# Mutating an antibody against a DJ-1/PfpI family protein

Target, a bacterial DJ-1/PfpI family protein: MKKTAVLIYESYCNFEISVALEGLALKNKEIVVFAKRKDLFKSEEGLTVSPDKSIDEIIIDEYDSLLLPGATDIRSAIEDKDILNFIKNLKIK

Starting antibody Fv (VH and VL, each numbered sequentially): VH: QVQLVESGGGVVQPGRSLRLSCAASGFTFSEYFMHWVRQAPGKGLEWVAIILAGIDVSYYADSVKGRFTISRDNSKNTLHLQMNSLRAEDTAIYYCARDDFDLDTLPQNGDMDVWGQGTTVTVSS VL: QSVLTQPPSVSEAPRQRVTISCSGSSSNIRRYNVNWYQQFPGKAPKLLIYYNDDRPSGVSDRFSGSKSGTSASLAISGLQSEDEAYYYCAAIDSSTAADVFGGGTKLTVL

Backbone model:
């Protein structure tokens, strides 16, 4: 079973992905959390989260899905070309 | 019928400017990312630039940064490439291409699925 | 000289199978998907394969793509004279964050 990539960034909304994360966990789907850099990030709710990998470390064939927080945040995220390339190369389920 | 038609190519001297246009028809132009790709005589394809849809963002190949500007006019369904400070190595057929990546329905299929027939730019002294 | 390396030419007899290789690196093919384009002389390129092995509507199932590690392949079965064209692989390269095309392969049907 291929993995699910989860993209986070500063001030992402954890609530918007929380139900999907629970569903993936119940199905024993492996998730890997990615961010632009391997830094600590604050969620909008104030949680401190560490990504597992930077987006530069992806091996695209290991993944079959992408989980993104918030639809409106995609427009901000694609102002970074590396983020755009990351999103364009993963199928979203 | 989806169609892209480039125009504005010609013969110019090094250091001069040229503006290319690409007329789009048969699809909702404003919803699609658009590319310019060029091909030097007898050579392969080289990506030049992309302009996004719904947001004012463009990206360029390093070989043209600072000299070329990609732009779009959604009211006239046209894509443009302003080429300044032209060099001999800019000599090529220039194609416009539609990107099948849909920002609002992410993602269905992403890549250059429709191409124009190209317009020729020759930079020589 | 492209960061994606293709043989300059390949040839094979009608009705046979040919493969066209595309060799890249960890900065492109290992990390990102590979697309293939077909270009007849004097014509614009046409998208043939995307996401490594998917075919657009209207592309024959005689065309197939595959990818392993830092290399990709385009296979064409049941070769026809109409398949004579140039074939280009393409991928994103992380060092430039830009699309990169291979040098192209001329296919000749003998």
């Amino acid at each position: 079973m291929k993995k699910t990539a989860v993209l986070i960034y500063e001030s992402y909304c954890n609530f918007e992905i929380s139900v999907a994360l629970e569903g993936l966990a119940l199905k024993n789907k492996e998730i890997v959390v990615f961010a632009k850099r391997k830094d600590l990030f604050k969620s909008e709710e104030g949680l401190t989260v560490s990504p597992d990998k930077s987006i530069d470390e992806i091996i695209i064939d290991e993944y079959d899905s992408l989980l993104l927080p918030g639809a409106t945040d995609i427009r901000s995220a694609i102002e970074d070309k590396d983020i755009l390339n990351f999103i364009k190369n993963l199928k979203i389920k | 019928q989806v169609q892209l038609v480039e125009s504005g190519g010609g013969v110019v001297q090094p250091g001069r400017s040229l503006r290319l246009s690409c007329a789009a028809s048969g699809f909702t132009f404003s919803e699609y990312f658009m590319h310019w790709v060029r091909q030097a005589p007898g050579k392969g394809l080289e990506w030049v630039a992309i302009i996004l849809a719904g947001i004012d963002v463009s990206y360029y190949a390093d070989s043209v940064k600072g000299r070329f500007t990609i732009s779009r006019d959604n009211s006239k369904n046209t894509l443009h490439l302003q080429m300044n400070s032209l060099r001999a190595e800019d000599t090529a057929i220039y194609y416009c291409a539609r990107d099948d990546f849909d920002l609002d329905t992410l993602p269905q299929n992403g890549d250059m699925d429709v191409w124009g027939q190209g317009t020729t730019v020759t930079v020589s002294s | 000289q492209s960061v994606l390396t293709q043989p300059p030419s390949v040839s094979e007899a009608p009705r046979q199978r040919v493969t066209i290789s595309c060799s890249g690196s960890s900065s492109n093919i290992r990390r990102y998907n590979v697309n293939w384009y077909q270009q007849f002389p004097g014509k614009a390129p046409k998208l043939l394969i995307y996401y490594n092995d998917d075919r657009p509507s209207g592309v024959s199932d005689r065309f197939s793509g595959s990818k392993s590690g830092t290399s990709a392949s385009l296979a064409i079965s049941g070769l026809q004279s109409e398949d004579e064209a140039y074939y280009y692989c393409a991928a994103i390269d992380s060092s430039t964050a830009a699309d990169v095309f291979g040098g192209g392969t001329k296919l000749t049907v003998l």

All structures and binding effects here are computed predictions, and experiments might show something different.

## The heavy-chain loops and CDR-L2

Q: What does VH D99Q/VL Y51Q do to the starting design?

A: The mutant is predicted to be strongly deleterious, so the starting design remains the running best. There, VH D99 in CDR-H3 forms a salt bridge with target K88, while VL Y51 in CDR-L2 hydrogen-bonds to the backbone of that lysine and lies against target K91. The mutant has no reliably modelled binding pose. Glutamine removes a charge at one site and an aromatic surface at the other, and either loss could matter.

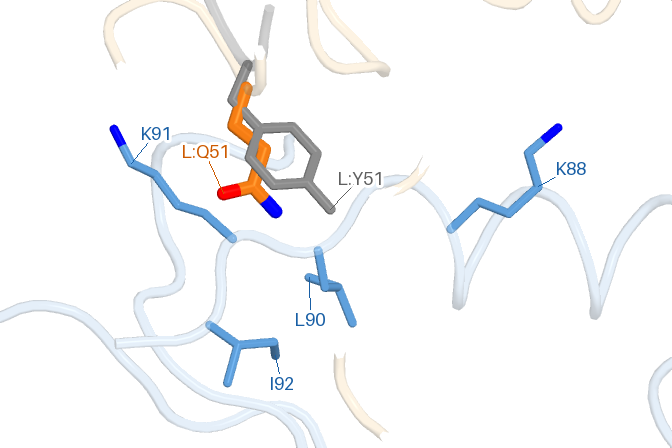
VL Y51Q beside target K88, L90, K91 and I92, with the old side chain gray, the new one orange and target residues blue. Each close-up shows one of several predicted models, with close polar atoms joined by dashes; some don't hold up in repeat predictions, and the text doesn't count them.

Q: How does VH I55V/VL Y51W compare with the starting design?

A: The predicted effect is positive, and both mutations enter the running best. In CDR-H2, VH I55 touches target R75 and E79, whereas the shorter valine touches R75 and the hydrophobic I78. VL W51 gives up the tyrosine's hydrogen bond to target K88 but spreads its larger ring over L90 and K91. Elsewhere, VH V57 reaches target E79, and VL R30 gains a backbone-to-backbone hydrogen bond with target I60. Better nonpolar fit is a plausible explanation, though this mutant cannot divide the credit.

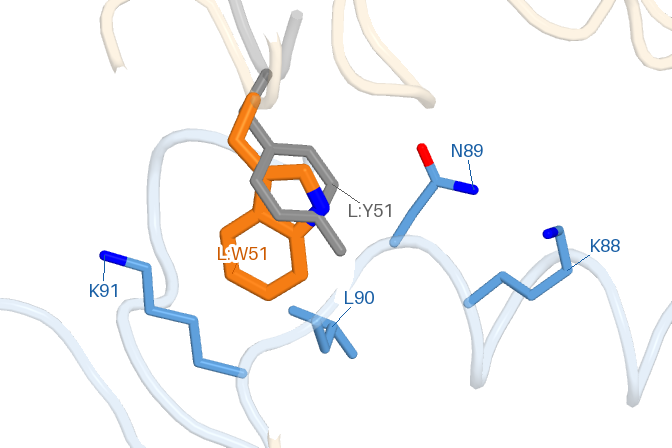
VL Y51W with target K88, N89, L90 and K91.

Q: What follows from VH D104W, in CDR-H3?

A: This mutation is expected to help and is carried forward. The aspartate's salt bridge with target R75 gives way to tryptophan resting against the same arginine. VL W51 also gains contact with target N89, and the backbones of VL S94 and T96 form hydrogen bonds to target K81 and N85, respectively. An exposed salt bridge can be worth little because water competes for both partners, so the ring contact and the light-chain adjustments may more than replace it.

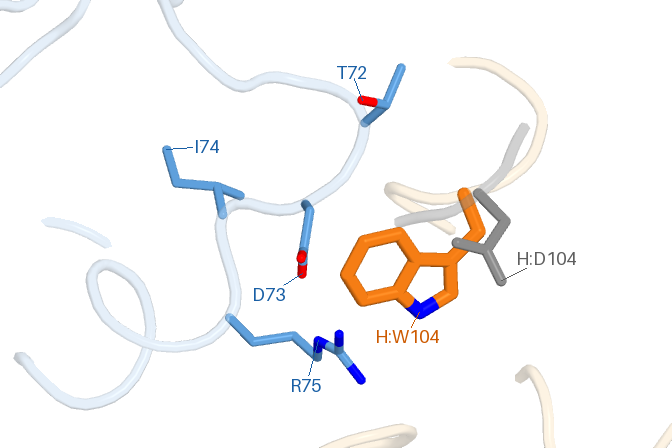
VH D104W near target T72, D73, I74 and R75.

## CDR-L3, CDR-L1 and CDR-H3

Q: What is the effect of VL S95Y, in CDR-L3?

A: It is predicted to be strongly deleterious and is dropped. Serine only grazes target K81, and tyrosine does no more. Meanwhile, VH V55 loses contact with target I78, and VL R30 loses its packing against target I59. The bulky ring may shift how the antibody sits, although the local contacts do not explain so large an effect.

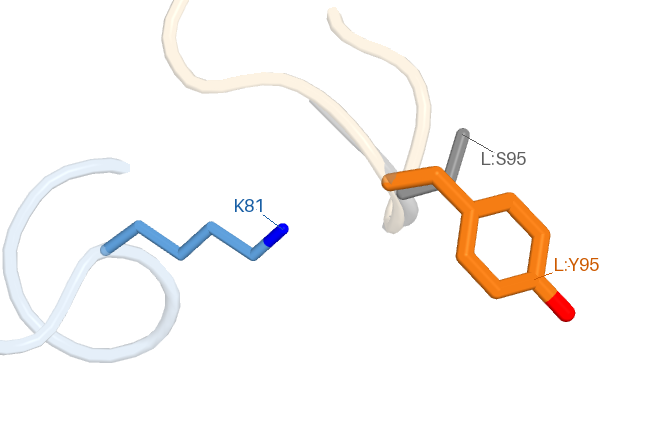
VL S95Y next to target K81.

Q: How does VH L103Q/VL R31K fare?

A: The pair is expected to hurt considerably, leaving the running best unchanged. VH L103 sits against target I74, which the polar glutamine hardly reaches. In CDR-L1, lysine keeps the arginine's hydrogen bond to the target D56 backbone and its packing with D56 and I58, and adds a backbone hydrogen bond with I60. VH F33 and F101 also gain contacts with target I78 and I74, respectively. Losing the leucine's hydrophobic contact is the most visible cost, but the lysine cannot be ruled out.

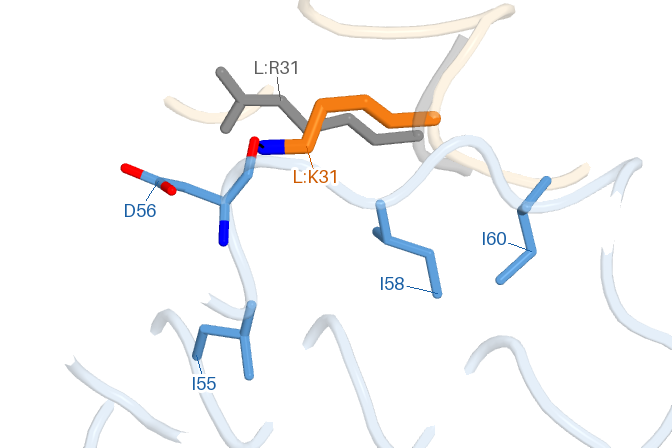
VL R31K with target I55, D56, I58 and I60.

Q: What happens with VH D99K alone?

A: The predicted effect is strongly negative, and the aspartate stays. It forms a salt bridge with target K88, whereas the lysine mutant yields no dependable pose. Placing one positive charge opposite another probably turns attraction into repulsion. Together with the earlier glutamine mutant, this suggests that the site needs an acid.

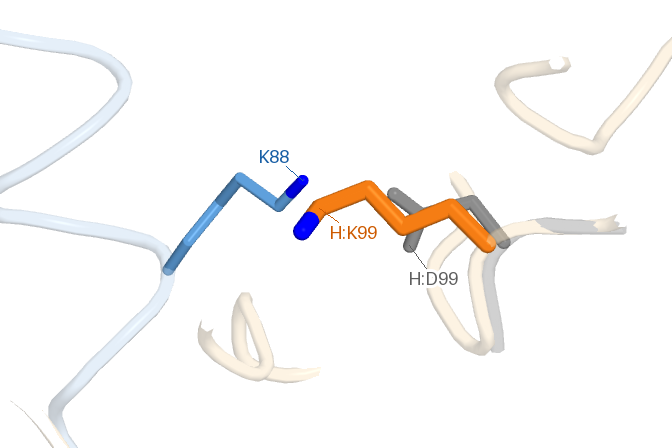
VH D99K, overlaid on the earlier design's pose, with target K88.

## CDR-H2 and the surrounding loops

Q: What does the reversion VH V55I do to the running best?

A: It is predicted to be deleterious, so valine is retained. Isoleucine again touches target R75 and E79, giving up valine's contact with I78. The backbone hydrogen bonds to target K81 and N85 also pass from VL S94 and T96 to VL A97. This single change shows that valine is preferred in the present background, perhaps because the smaller side chain settles better against I78.

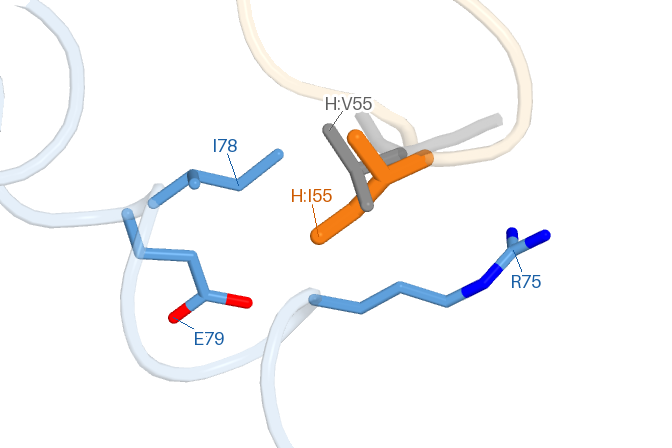
VH V55I among target R75, I78 and E79.

Q: What is the outcome of VH Y59T/L103R/G110Y?

A: These mutations are expected to hurt badly, and none is kept. In the running best, VH Y59 hydrogen-bonds to the backbone of target E79 and K81 and leans on K81, VH L103 meets target I74, and VH G110 just brushes target K88. No trustworthy pose emerges for the mutant. Threonine may be too short for the tyrosine's bonds, arginine brings charge to a hydrophobic contact, and tyrosine may crowd the glycine's site. Their separate costs are unknown.

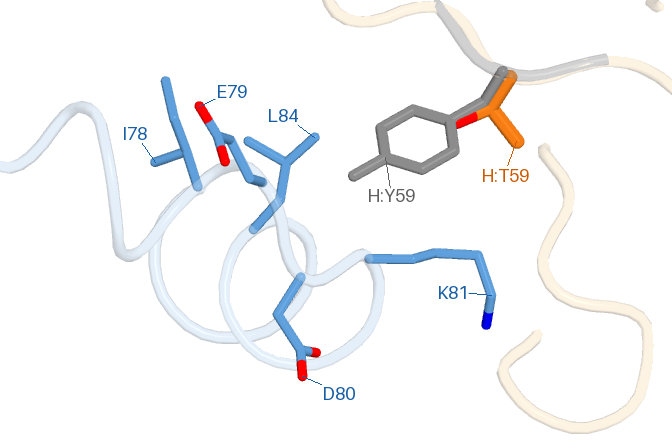
VH Y59T, overlaid on the earlier design's pose, with target I78, E79, D80, K81 and L84.

Q: How does VH F101L/VL I29K compare with the running best?

A: The predicted effect is negative and large, so the mutant is set aside. VH F101 in CDR-H3 lies against target I87 and K88, while VL I29 in CDR-L1 makes only slight contact with target I60. The mutant cannot be placed on the target with confidence. Leucine lacks the ring's broad face, and lysine may disturb a loop that isoleucine helps to support. Either could be responsible.

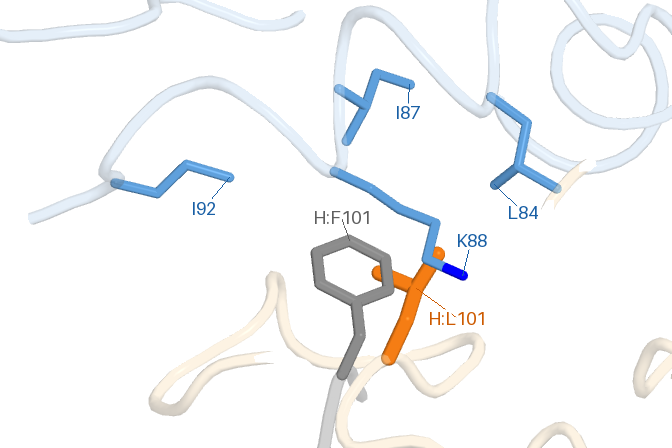
VH F101L with target L84, I87, K88 and I92.

Q: What about VH G54V/D99E together with VL Y32F?

A: This combination is predicted to be beneficial, and all three mutations join the running best. VH V54, like the glycine, only skims target R75. VH E99 preserves the salt bridge with target K88 using a longer side chain. VL F32 keeps the tyrosine's packing with target N85 and N89, so the hydroxyl appears dispensable. The VL A97 backbone gains a hydrogen bond to target K88, while VH W104 loses its packing against target R75. The direct contacts change too little to show which mutation supplies the gain.

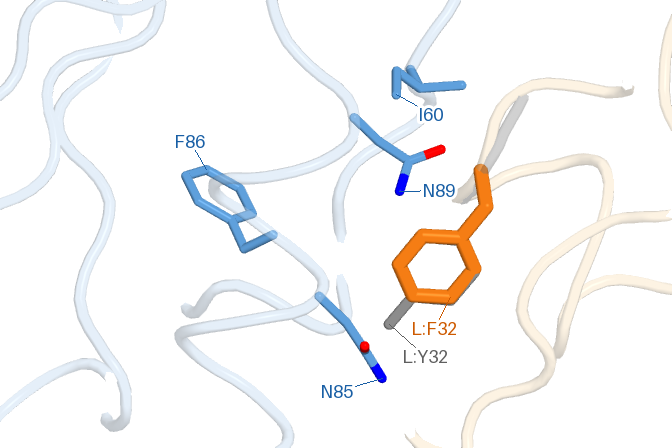
VL Y32F with target I60, N85, F86 and N89.

## CDR-L1 and the length of CDR-H3

Q: What results from VH L103I with VL R30F/R31Q?

A: The mutant is expected to hurt substantially and is not adopted. VH I103 keeps the contact with target I74 and adds I78. VL F30 retains the arginine's packing against target I59 and its backbone bond with I60. VL Q31 hydrogen-bonds to the target D56 backbone but loses the packing with D56 and I58. Elsewhere, VH L106 gains target I92, and VL W51 loses target N89. Removing two arginines near the acidic target D56 and D61 may weaken electrostatic attraction, though no mutation is tested alone.

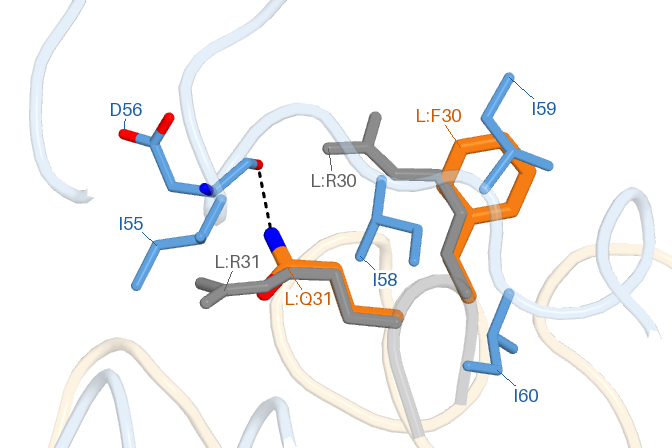
VL R31Q and R30F with target I55, D56, I58, I59 and I60.

Q: How does VH T105L/Q108Y, in CDR-H3, fare?

A: It is predicted to be strongly deleterious, and the running best stands. Neither original residue touches the target consistently. VH L105 also stays clear, while VH Y108 now lies against target K88 and I92. The added contacts do not explain the decline, which could instead reflect a change in loop shape.

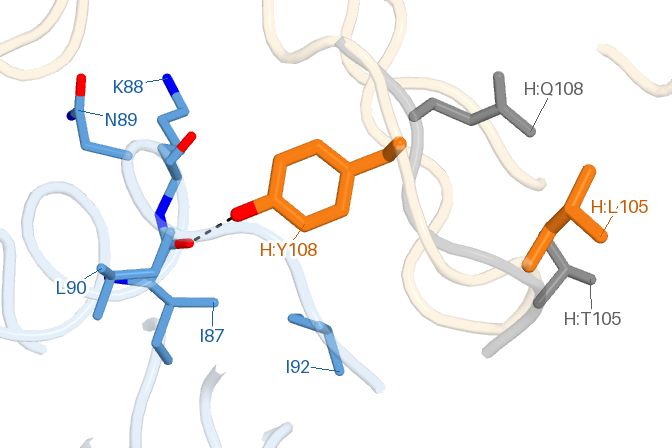
VH Q108Y and T105L near target I87, K88, N89, L90 and I92.

Q: What is the effect of VH F101I/VL N33D?

A: A large negative effect is predicted, and both mutations are discarded. VH F101 covers target I87 and K88, and VL N33 in CDR-L1 hydrogen-bonds with target N89, with the backbone of each residue taking part. The mutant has no reliable pose. Aspartate cannot donate a side-chain hydrogen bond as asparagine can, and isoleucine lacks the aromatic ring. Both aliphatic replacements for VH F101 fare poorly, but each comes with a second mutation, so the ring's importance remains an inference.

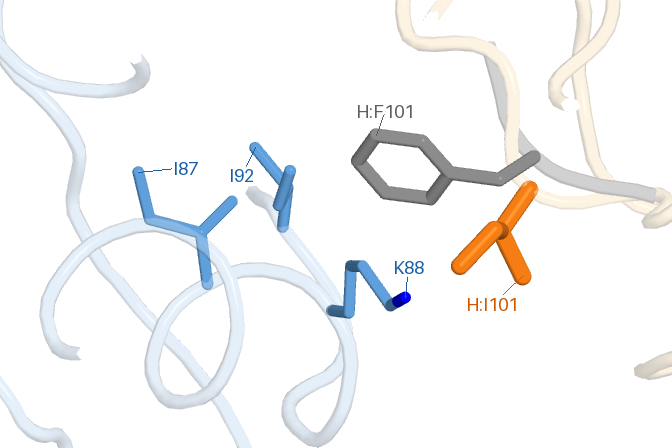
VH F101I, overlaid on the earlier design's pose, with target I87, K88 and I92.

Q: What does VH Q108Y do by itself?

A: It is expected to hurt severely, so glutamine remains. Tyrosine contacts target K88, where glutamine has no lasting interaction. This mutation is enough to account for the result of VH T105L/Q108Y. The ring may disturb the surroundings of K88, which already engages VH E99, VH F101 and VL A97, but the contacts do not establish that.

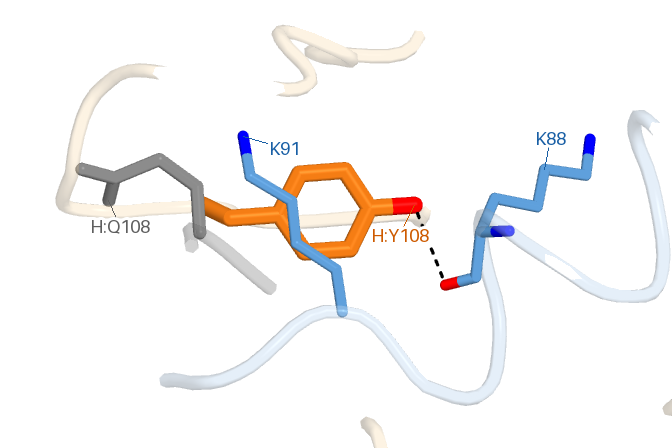
VH Q108Y beside target K88 and K91.

Q: What comes of VH D102S/P107T?

A: The pair is predicted to be neutral and is not carried forward. Neither position holds a steady target contact before or after. Nearby, VH Q108 gains hydrogen bonds to the backbone of target L90 and I92 and rests against I92. Replacing proline may free the loop to make these contacts at the cost of some rigidity.

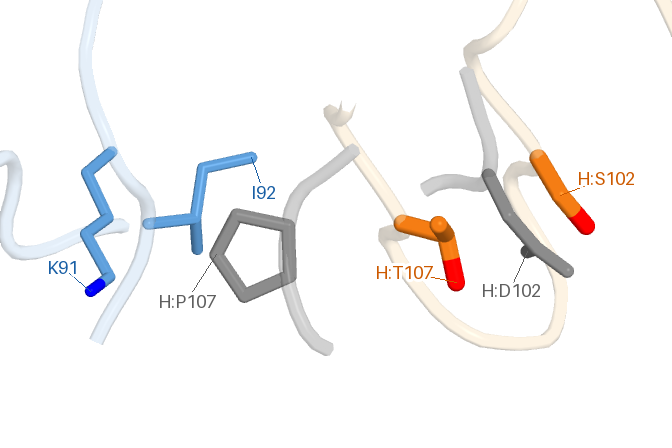
VH P107T and D102S near target K91 and I92.

Q: How does VH T105L/D113E compare with the running best?

A: The predicted effect is negligible, so the running best is unchanged. Unlike threonine, VH L105 reaches target I92, but VH L103 loses contact with target I74. VH position 113 has no stable target contact with either acid. One hydrophobic contact seems to be traded for another.

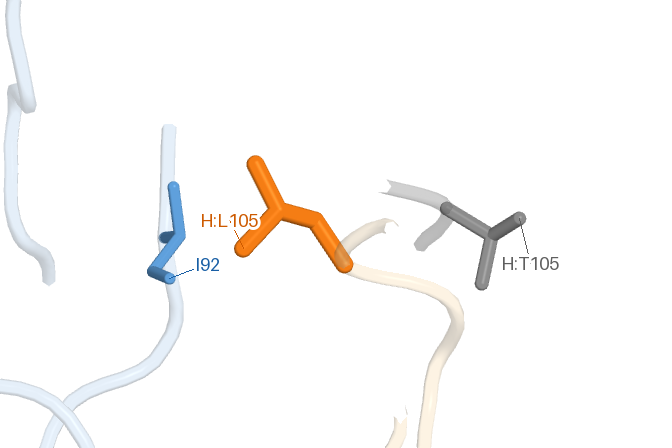
VH T105L with target I92.

## The whole interface

The overall best carries VH G54V/I55V/D99E/D104W and VL Y32F/Y51W. It is predicted to be a large improvement on the starting design, and its interface is modelled with confidence.

Final design: VH: QVQLVESGGGVVQPGRSLRLSCAASGFTFSEYFMHWVRQAPGKGLEWVAIILAVVDVSYYADSVKGRFTISRDNSKNTLHLQMNSLRAEDTAIYYCAREDFDLWTLPQNGDMDVWGQGTTVTVSS VL: QSVLTQPPSVSEAPRQRVTISCSGSSSNIRRFNVNWYQQFPGKAPKLLIYWNDDRPSGVSDRFSGSKSGTSASLAISGLQSEDEAYYYCAAIDSSTAADVFGGGTKLTVL

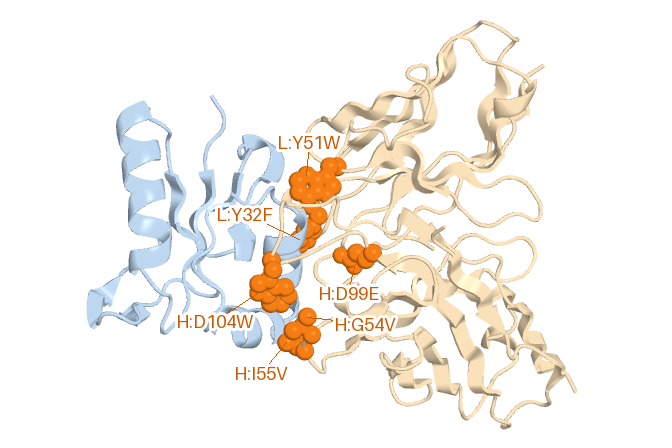
The final complex, with the target pale blue, the binder pale orange and side chains that differ from the start as orange spheres.

Around target K88, the predictions favor an acid at VH 99, with glutamate in the best design, and probably an aromatic ring at VH 101 to cover I87 and K88. For the hydrophobic target residues I74, I78 and L84, they favor nonpolar partners: VH L103, V55, F33 and L52, with valine preferred to isoleucine at VH 55. Tryptophan is favored over aspartate at VH 104, although its contact with target R75 does not persist.

The best design also uses VH Y59 to bond to the backbone of target E79 and K81, and the CDR-L3 backbone to bond to K81, N85 and K88. VL F32, N33 and W51 supply rings and an amide along target N85 and N89 to K91. VL R30 and R31 lie along target D56 to I60, and the framework residue VL K67 forms a salt bridge with target D61. Support for these side chains comes from modelled contacts and combined mutations, so it is less direct.

The predictions argue most clearly against lysine at VH 99 and tyrosine at VL 95 or VH 108. More tentatively, they disfavor polar or charged residues at VH 103 and the removal of the CDR-L1 arginines. Extra contacts from VH 105 or 108 bring no predicted gain in any mutant that makes them.